# Fitting a minibinder to the strands of a heavy metal-binding domain

The surface covered by this binder was a stretch of beta sheet bearing two tryptophans, a proline and a histidine, with a helix along one side and a loop at one end. It belonged to the target, a heavy metal-binding domain-containing protein from Actinomadura. The binder, a 94-residue minibinder, met it with its first and fourth helices.

Target sequence: MIPIYTTDTVPTATGPVAVLHAWPVWVNASDNISRGLDALAQSAARGGAHAIVGMRISSFAGDGLGIMHSFVGTAVVLNTSAST

Starting binder sequence: SDEEEDDENAALPAEKRESIRHFQRHLREQAEGNPRLRVLADEVSAVFRDLARTGDFDGARRRLEELRRRFGGESSEHRMMLELSFLHLLQLAS

Modelled complex:
């Protein structure tokens, strides 16, 4: 599964990697955090993303479903080949 | 239209135009099976398509504000799509 970060950039041992493309992704209302994160990651990966950054979770009470969660992040394609 | 050969006439750089195409795909994915949400997804897609061509960020923001007025009361899904469209606009402007 592609990595999900709450930081605004992908943490790497060699410093920030250039971002070639970035777009928002979200999952609206899930009662299971792991499934919501998987859905978010799968949605971004289908678009060719290498990672999700700036991920945030909002949690709220749902009627009869306990705690519900929404997930927002920024899908990124990283420029790993070279800078030109 | 001829997406391969007229890129140099577009105001936004190729990387940002591709980011918009990714967002447009995500919008369609979110609206799948929901005809009312699909109307909004198509309207937002048009805003970003025109932005890619013209570079008119103020015009794009005004159109998104109008869409928020028209659709913001429809459902939580509509509100989320609108809010993330404004987020994408900010990402493109940076």
């Amino acid at each position: 599964m592609i990595p999900i970060y709450t930081t605004d950039t992908v943490p790497t041992a060699t410093g920030p990697v250039a971002v070639l493309h970035a777009w928002p992704v979200w999952v609206n209302a899930s009662d299971n955090i792991s499934r919501g994160l998987d859905a978010l990651a799968q949605s971004a990966a289908r678009g060719g993303a290498h990672a999700i950054v700036g991920m945030r979770i909002s949690s709220f009470a749902g009627d009869g479903l306990g705690i519900m969660h929404s997930f927002v992040g920024t899908a990124v394609v990283l420029n790993t080949s070279a800078s030109t | 239209s001829d997406e391969e050969e007229d890129d140099e006439n577009a105001a936004l750089p190729a990387e940002k135009r591709e980011s918009i195409r990714h967002f447009q795909r995500h919008l369609r994915e979110q609206a799948e099976g929901n005809p009312r949400l699909r109307v909004l997804a198509d309207e937002v897609s048009a805003v970003f398509r025109d932005l890619a061509r013209t570079g008119d960020f103020d015009g794009a923001r005004r159109r998104l504000e109008e869409l928020r007025r028209r659709f913001g009361g429809e459902s939580s899904e509509h509100r989320m799509m609108l809010e993330l469209s404004f987020l994408h606009l900010l990402q493109l402007a940076s």

Binder helix 1 ran along the target strand from H21 to W26 and reached the target helix at S43, R46 and G47. Binder helix 4 lay across target W23, P24, W26, V72 and T74. Below, target residues are always labelled as such, and all others belong to the binder.

Every structure and outcome here came from computation, and none was measured in an experiment. Each mutant was made from the best design so far, the incumbent, and compared with it.

## The rim near target A22 and the middle of helix 1

At first pass, Q91→M was predicted to hurt binding. On helix 4, Q91 had rested against target P24 and hydrogen-bonded to target T74. Methionine spread over target A22, W23 and P24 but gave up that bond, and H88 lost touch with target W23. The wider nonpolar contact apparently did not repay those losses.

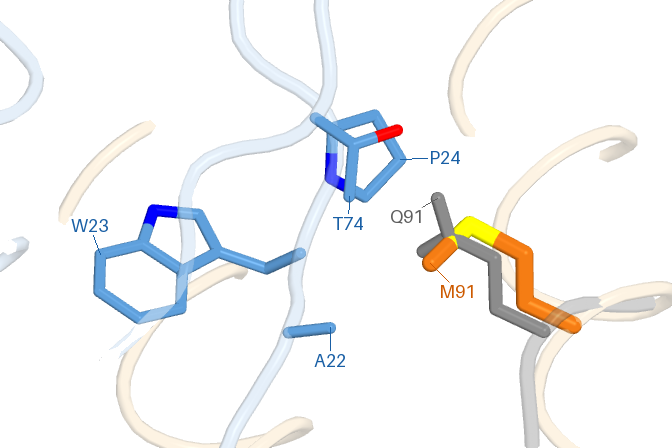
Q91→M beside target A22, W23, P24 and T74, with the old side chain in gray, the new one in orange and target residues in blue. These views use one predicted model apiece and draw its polar contacts as dashes; the discussion ignores those that don't recur across predictions.

S19→P weakened predicted binding. The serine, on helix 1, had formed a hydrogen bond with the backbone of target A22, whereas proline only leaned on target H21. E15 and H22 also lost contacts with target H21, as did L84 with target P24. Proline cannot donate a hydrogen bond and often distorts a helix, and either property could have mattered.

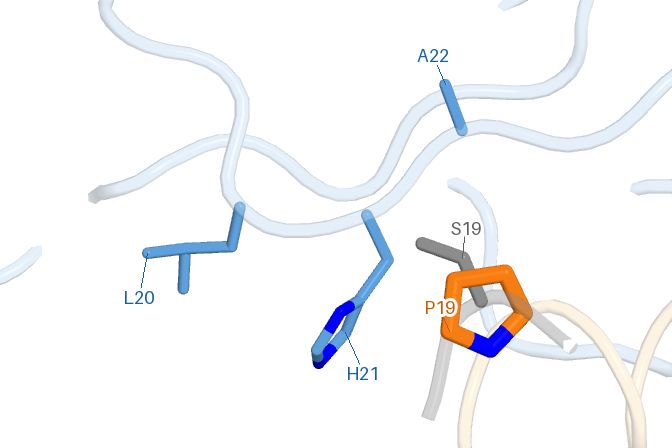
S19→P beside target L20, H21 and A22.

L27→Y + E29→P + Q91→N made the design bind far worse in the model. L27 had touched target W26, E29 had formed a hydrogen bond to target S43 and a salt bridge with target R46, and Q91 had reached target P24 and T74. The mutant could not be placed reliably on the target. A proline within helix 1 was a plausible culprit, but the three changes were not separated.

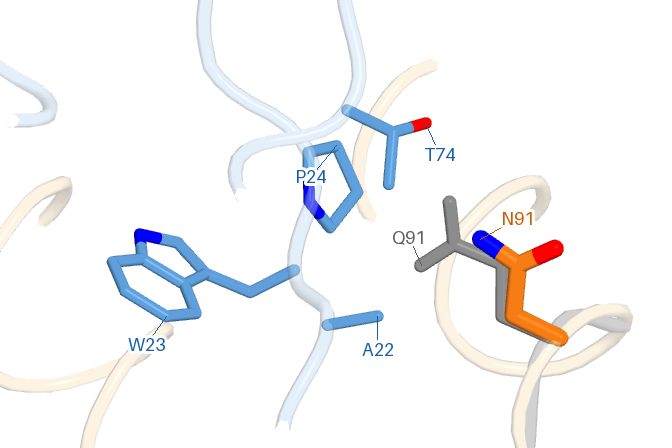
Q91→N near target A22, W23, P24 and T74, with the mutant laid onto the earlier design's pose.

With H26→F, the binder was expected to hold the target about as tightly as before, and the incumbent stayed. Phenylalanine preserved the histidine's packing against target V25 and W26 but dropped its hydrogen bonds to target S43 and the target W26 backbone. L84 also parted from target V72. A ring filling this space may have mattered more than the bonds it made.

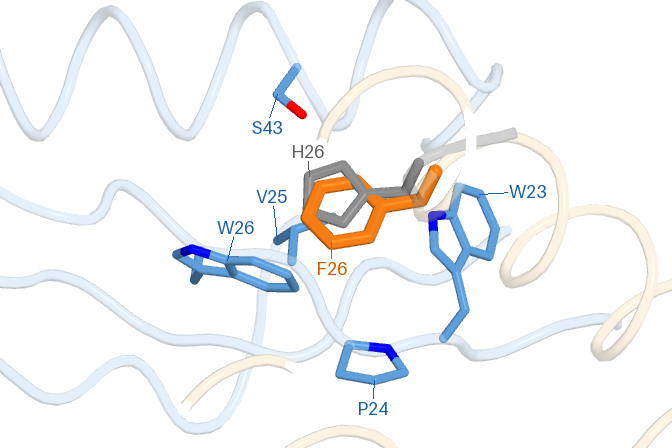
H26→F among target W23, P24, V25, W26 and S43.

S19→N seemed to help binding in the prediction, and this mutant became the incumbent. Asparagine kept the bond to the target A22 backbone, added one to target H21 and fitted against both residues. Its amide reaches a little farther than a serine hydroxyl, which probably let it serve two partners at once.

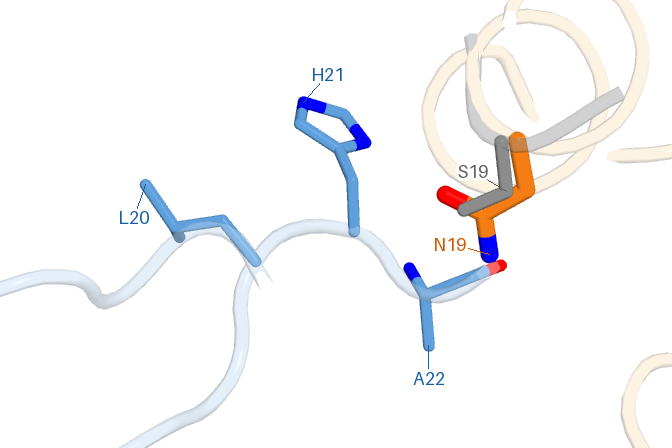
S19→N beside target L20, H21 and A22.

## Around target W26 and N28

Q30→F + S76→Q + Q91→S greatly weakened predicted binding. In the incumbent, Q30 had lain against target W26 and bonded to both its side chain and its backbone, while S76 had bonded to target N28 and Q91 to target T74. No dependable pose emerged for the mutant. Disturbing three polar anchors together may have been too much, though their individual costs remained unknown.

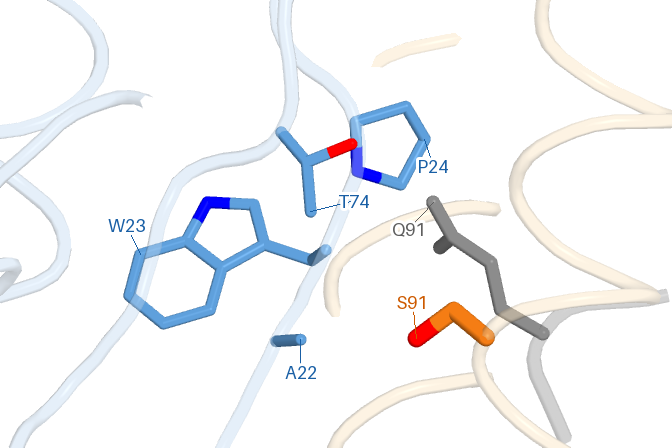
Q91→S near target A22, W23, P24 and T74.

E77→N made the design bind better in the model and was carried forward alongside N19. The glutamate, on helix 4, had touched and hydrogen-bonded to target N28. Asparagine did the same and also bonded to target W26, although F23 lost its contact with that tryptophan and Q30 lost a bond to it. The shorter, neutral side chain may have been a better fit where the target strand gave way to a loop.

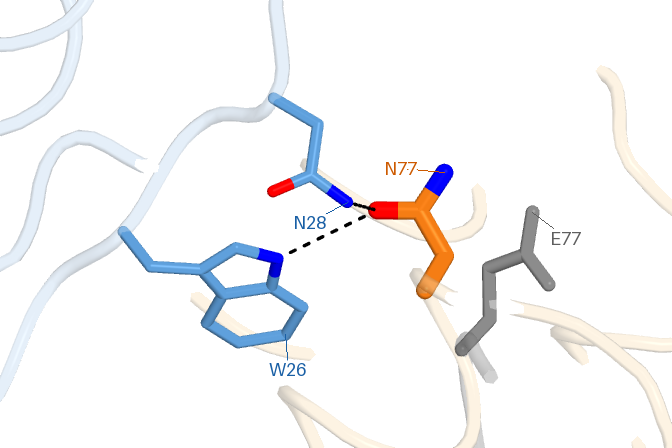
E77→N beside target W26 and N28.

With M80→Q + H88→F + L90→A, the modelled binder held the target far less tightly. Q80 still lay against target W26, but offered a polar amide in place of methionine's nonpolar chain. F88 retained target P24 and lost target W23, and the bond from S76 to target N28 disappeared. Position 90 had no steady target contact before or after, which made the other two changes likelier causes.

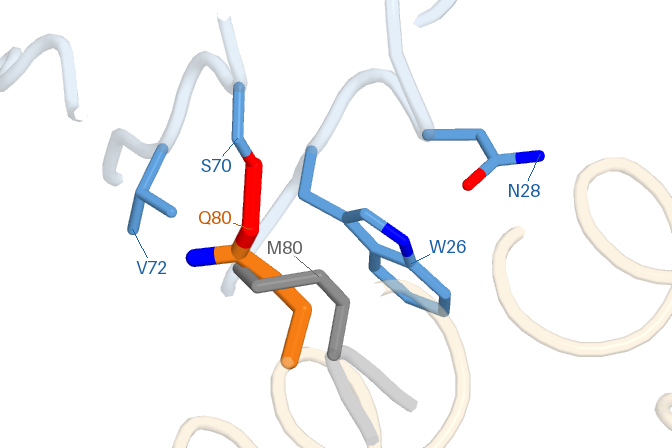
M80→Q among target W26, N28, S70 and V72.

## Helix 1 along the target strand

H22→A looked roughly neutral for predicted binding and was not kept. The histidine had sat against target H21 and W23 and bonded to the backbone of target G47. Alanine retained only the contact with target W23, suggesting that the others contributed little on balance.

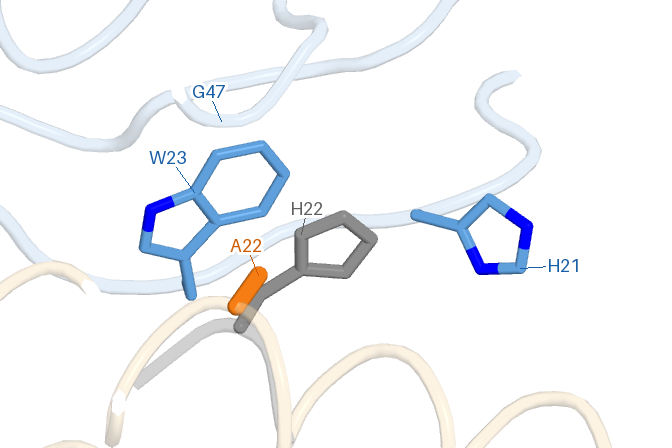
H22→A beside target H21, W23 and G47.

N19→P sharply weakened computed binding. Proline still touched target H21, but the asparagine's hydrogen bonds to that residue and to the target A22 backbone were gone. The drop exceeded that from serine to proline, consistent with asparagine having more to lose.

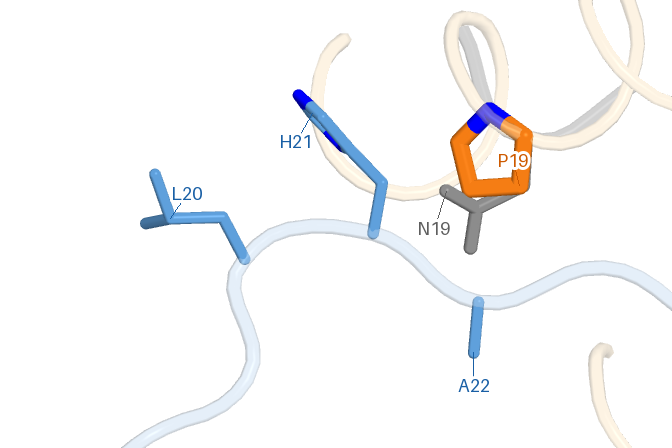
N19→P beside target L20, H21 and A22.

N19→H made the design a far worse binder in the prediction. The asparagine's bonds to target H21 and A22 gave way to a pose too uncertain to interpret. Histidine can form hydrogen bonds too, so the site seemed to demand a particular size and geometry as well as polarity.

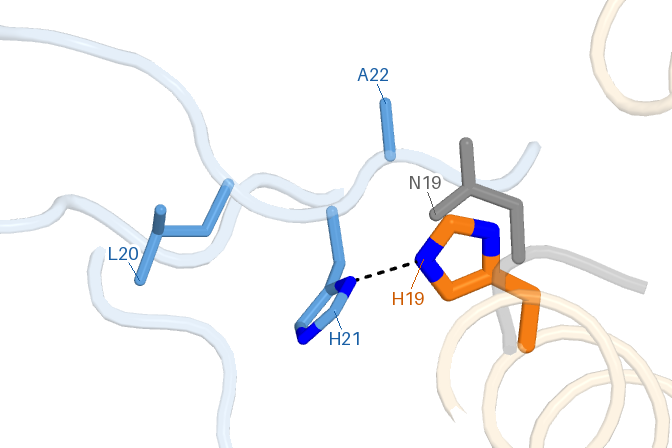
N19→H near target L20, H21 and A22.

With F23→Y, the binder was predicted to grip the target less tightly. Both rings rested on target P24, and Q30 even regained its bond to target W26, so the contacts did not explain the loss. One possibility was that the added hydroxyl was costly to bury.

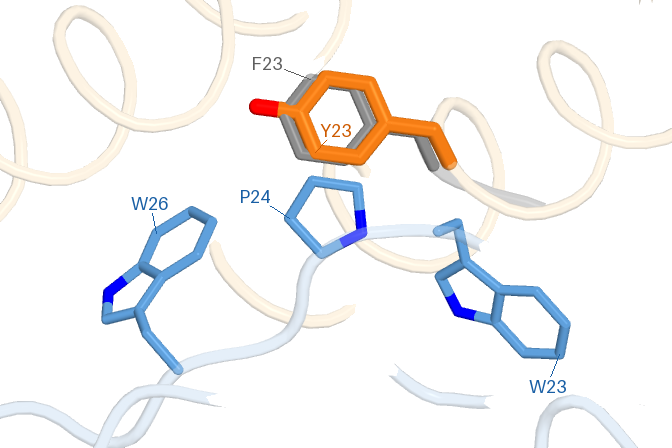
F23→Y beside target W23, P24 and W26.

N19→Y appeared to hurt modelled binding badly. Where asparagine had bridged target H21 and A22, tyrosine left the binder without a trustworthy placement. As with histidine, a rigid ring was probably too bulky so close to the target backbone.

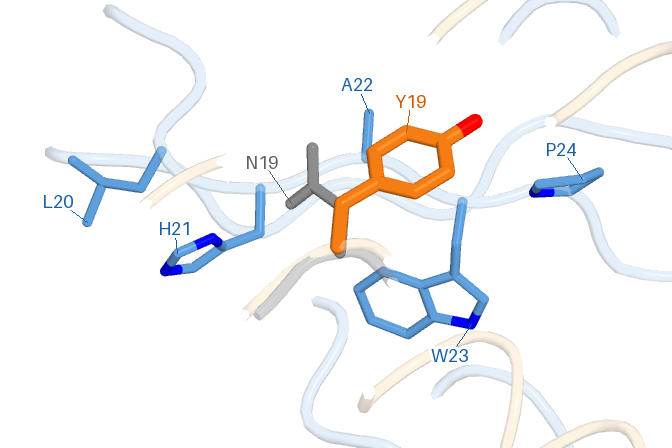
N19→Y near target L20 through P24, with the mutant superimposed on the earlier design's pose.

H26→D greatly weakened predicted binding. Aspartate still touched target W26 and found a hydrogen bond to target W23, but lost target V25 and both of the histidine's bonds. The bonds from H22 to target G47 and from E29 to target S43 also went, despite some new packing by H22 and F23. Since phenylalanine had been tolerated, the likely trouble was replacing a ring with a small, charged group.

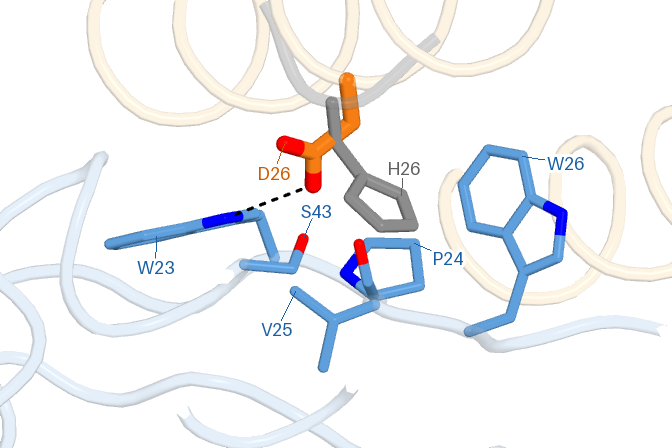
H26→D among target W23, P24, V25, W26 and S43.

E18→S made the design bind worse in the model. Glutamate had lain against target H21, whereas serine hydrogen-bonded to it. N19 meanwhile lost its own bond to that histidine, so the new bond may simply have displaced a more useful one. A restored bond from Q30 to target W26 did not make up the difference.

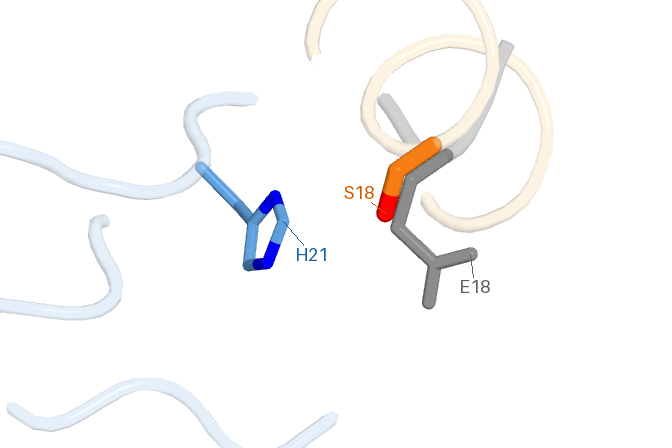
E18→S beside target H21.

## Helix 4 across the sheet, and helix 1 beside it

With D58→A + M80→Q + H88→F, the binder was expected to hold far less tightly. Position 58, on helix 3, made no lasting target contact in either form. Q80 stayed on target W26 and added a bond to target S70, F88 kept target W23 and P24, and Q91 gained a bond to the target A22 backbone. These contacts did not account for the loss, but the recurrence of Q80 and F88 cast suspicion on one or both.

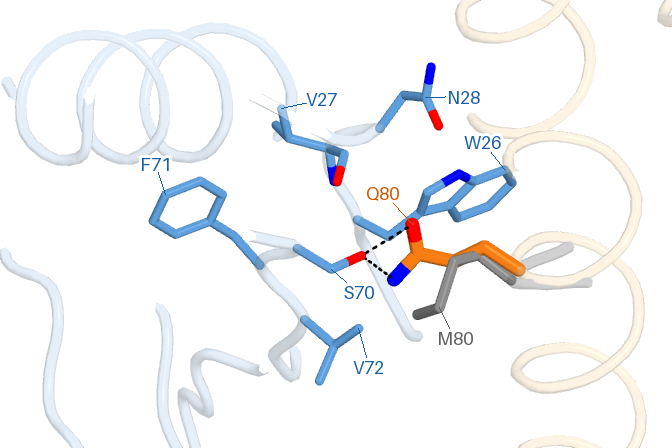
M80→Q among target W26, N28, S70 and V72.

N19→P + M80→Q + H88→F seemed to hurt predicted binding severely. Proline again removed the bonds to target H21 and A22. Positions 80 and 88 kept their packing partners, but S76 lost its bond to target N28 and N77 its bond to target W26. Because N19→P alone had caused a large drop, this mutant said little about the other two changes.

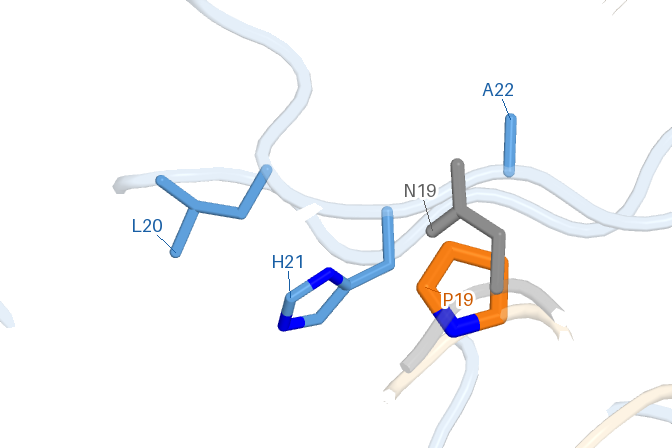
N19→P, as part of the triple mutant, beside target L20, H21 and A22.

L27→I + E29→D + L84→P improved predicted binding, and all three changes entered the incumbent. I27 stayed against target W26, while the shorter D29 gave up the links to target S43 and R46. P84 kept the leucine's contacts with target W26 and V72 but not those with target P24 and V25.

Elsewhere, F23 gained a contact with target W26 and M80 spread onto target N28 and A29, while the bonds from S76 to target N28 and from N77 to target W26 were lost. The compact proline may have let helix 4 settle differently, trading polar bonds for packing, but no single change could be given the credit.

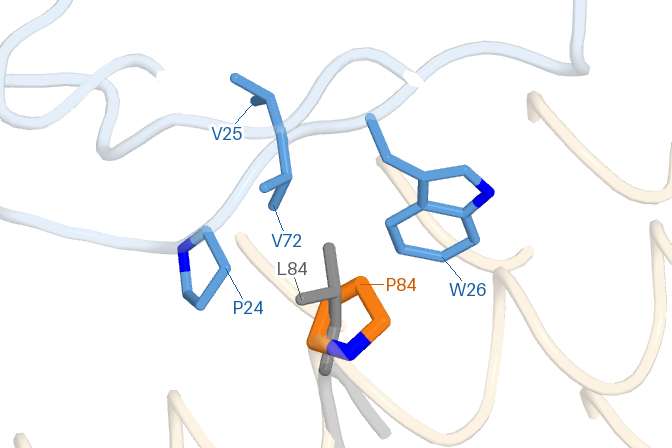
L84→P beside target P24, V25, W26 and V72.

E18→D + N19→E + R25→K made the design bind worse in the prediction. D18 still touched target H21, and position 25 merely went from grazing target G47 to grazing target R46. E19 preserved the asparagine's packing and its bond to the target A22 backbone, but not its bond to target H21. That loss echoed the E18→S mutant and was a plausible cause, though it was not isolated.

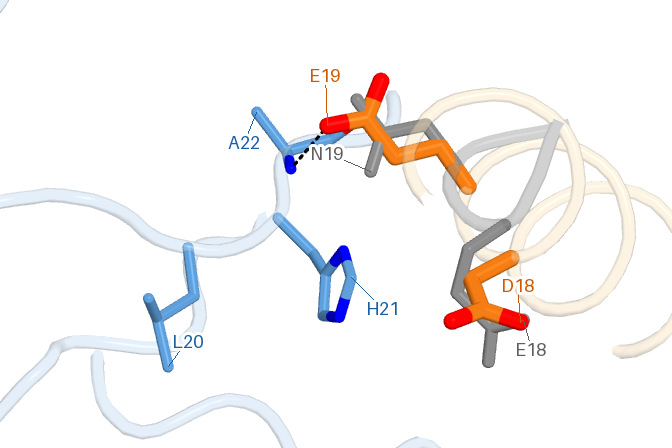
N19→E and E18→D beside target L20, H21 and A22.

## The interface as a whole

The best design carried S19→N + L27→I + E29→D + E77→N + L84→P. It was predicted to bind far better than the starting design, with a confidently modelled interface.

Final binder sequence: SDEEEDDENAALPAEKRENIRHFQRHIRDQAEGNPRLRVLADEVSAVFRDLARTGDFDGARRRLEELRRRFGGESSNHRMMLEPSFLHLLQLAS

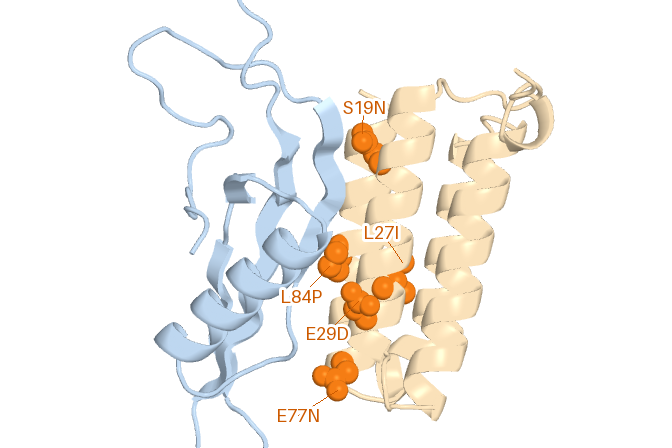
The whole final complex, with the target in pale blue, the binder in pale orange and the side chains that differ from the start as orange spheres.

The predictions favored a binder that enclosed target W26 and covered target P24 with uncharged, largely nonpolar side chains. F23, H26, I27, Q30, M80, M81 and P84 surrounded the tryptophan, while F23, L87, H88 and Q91 covered the proline. Position 26 accepted either ring tried, position 23 preferred phenylalanine to tyrosine, and position 91 did better with a glutamine reaching target T74 than with methionine. I27, D29 and P84 were supported only as a set.

At the two ends of the patch, the predictions favored short, neutral amides: N19 for target H21 and the target A22 backbone, and N77 beside target N28. The H22 ring and the salt bridge to target R46 appeared dispensable. The changes to avoid, by the same predictions, were proline or an aromatic ring at 19, serine at 18, aspartate at 26, and the pairing of Q80 with F88.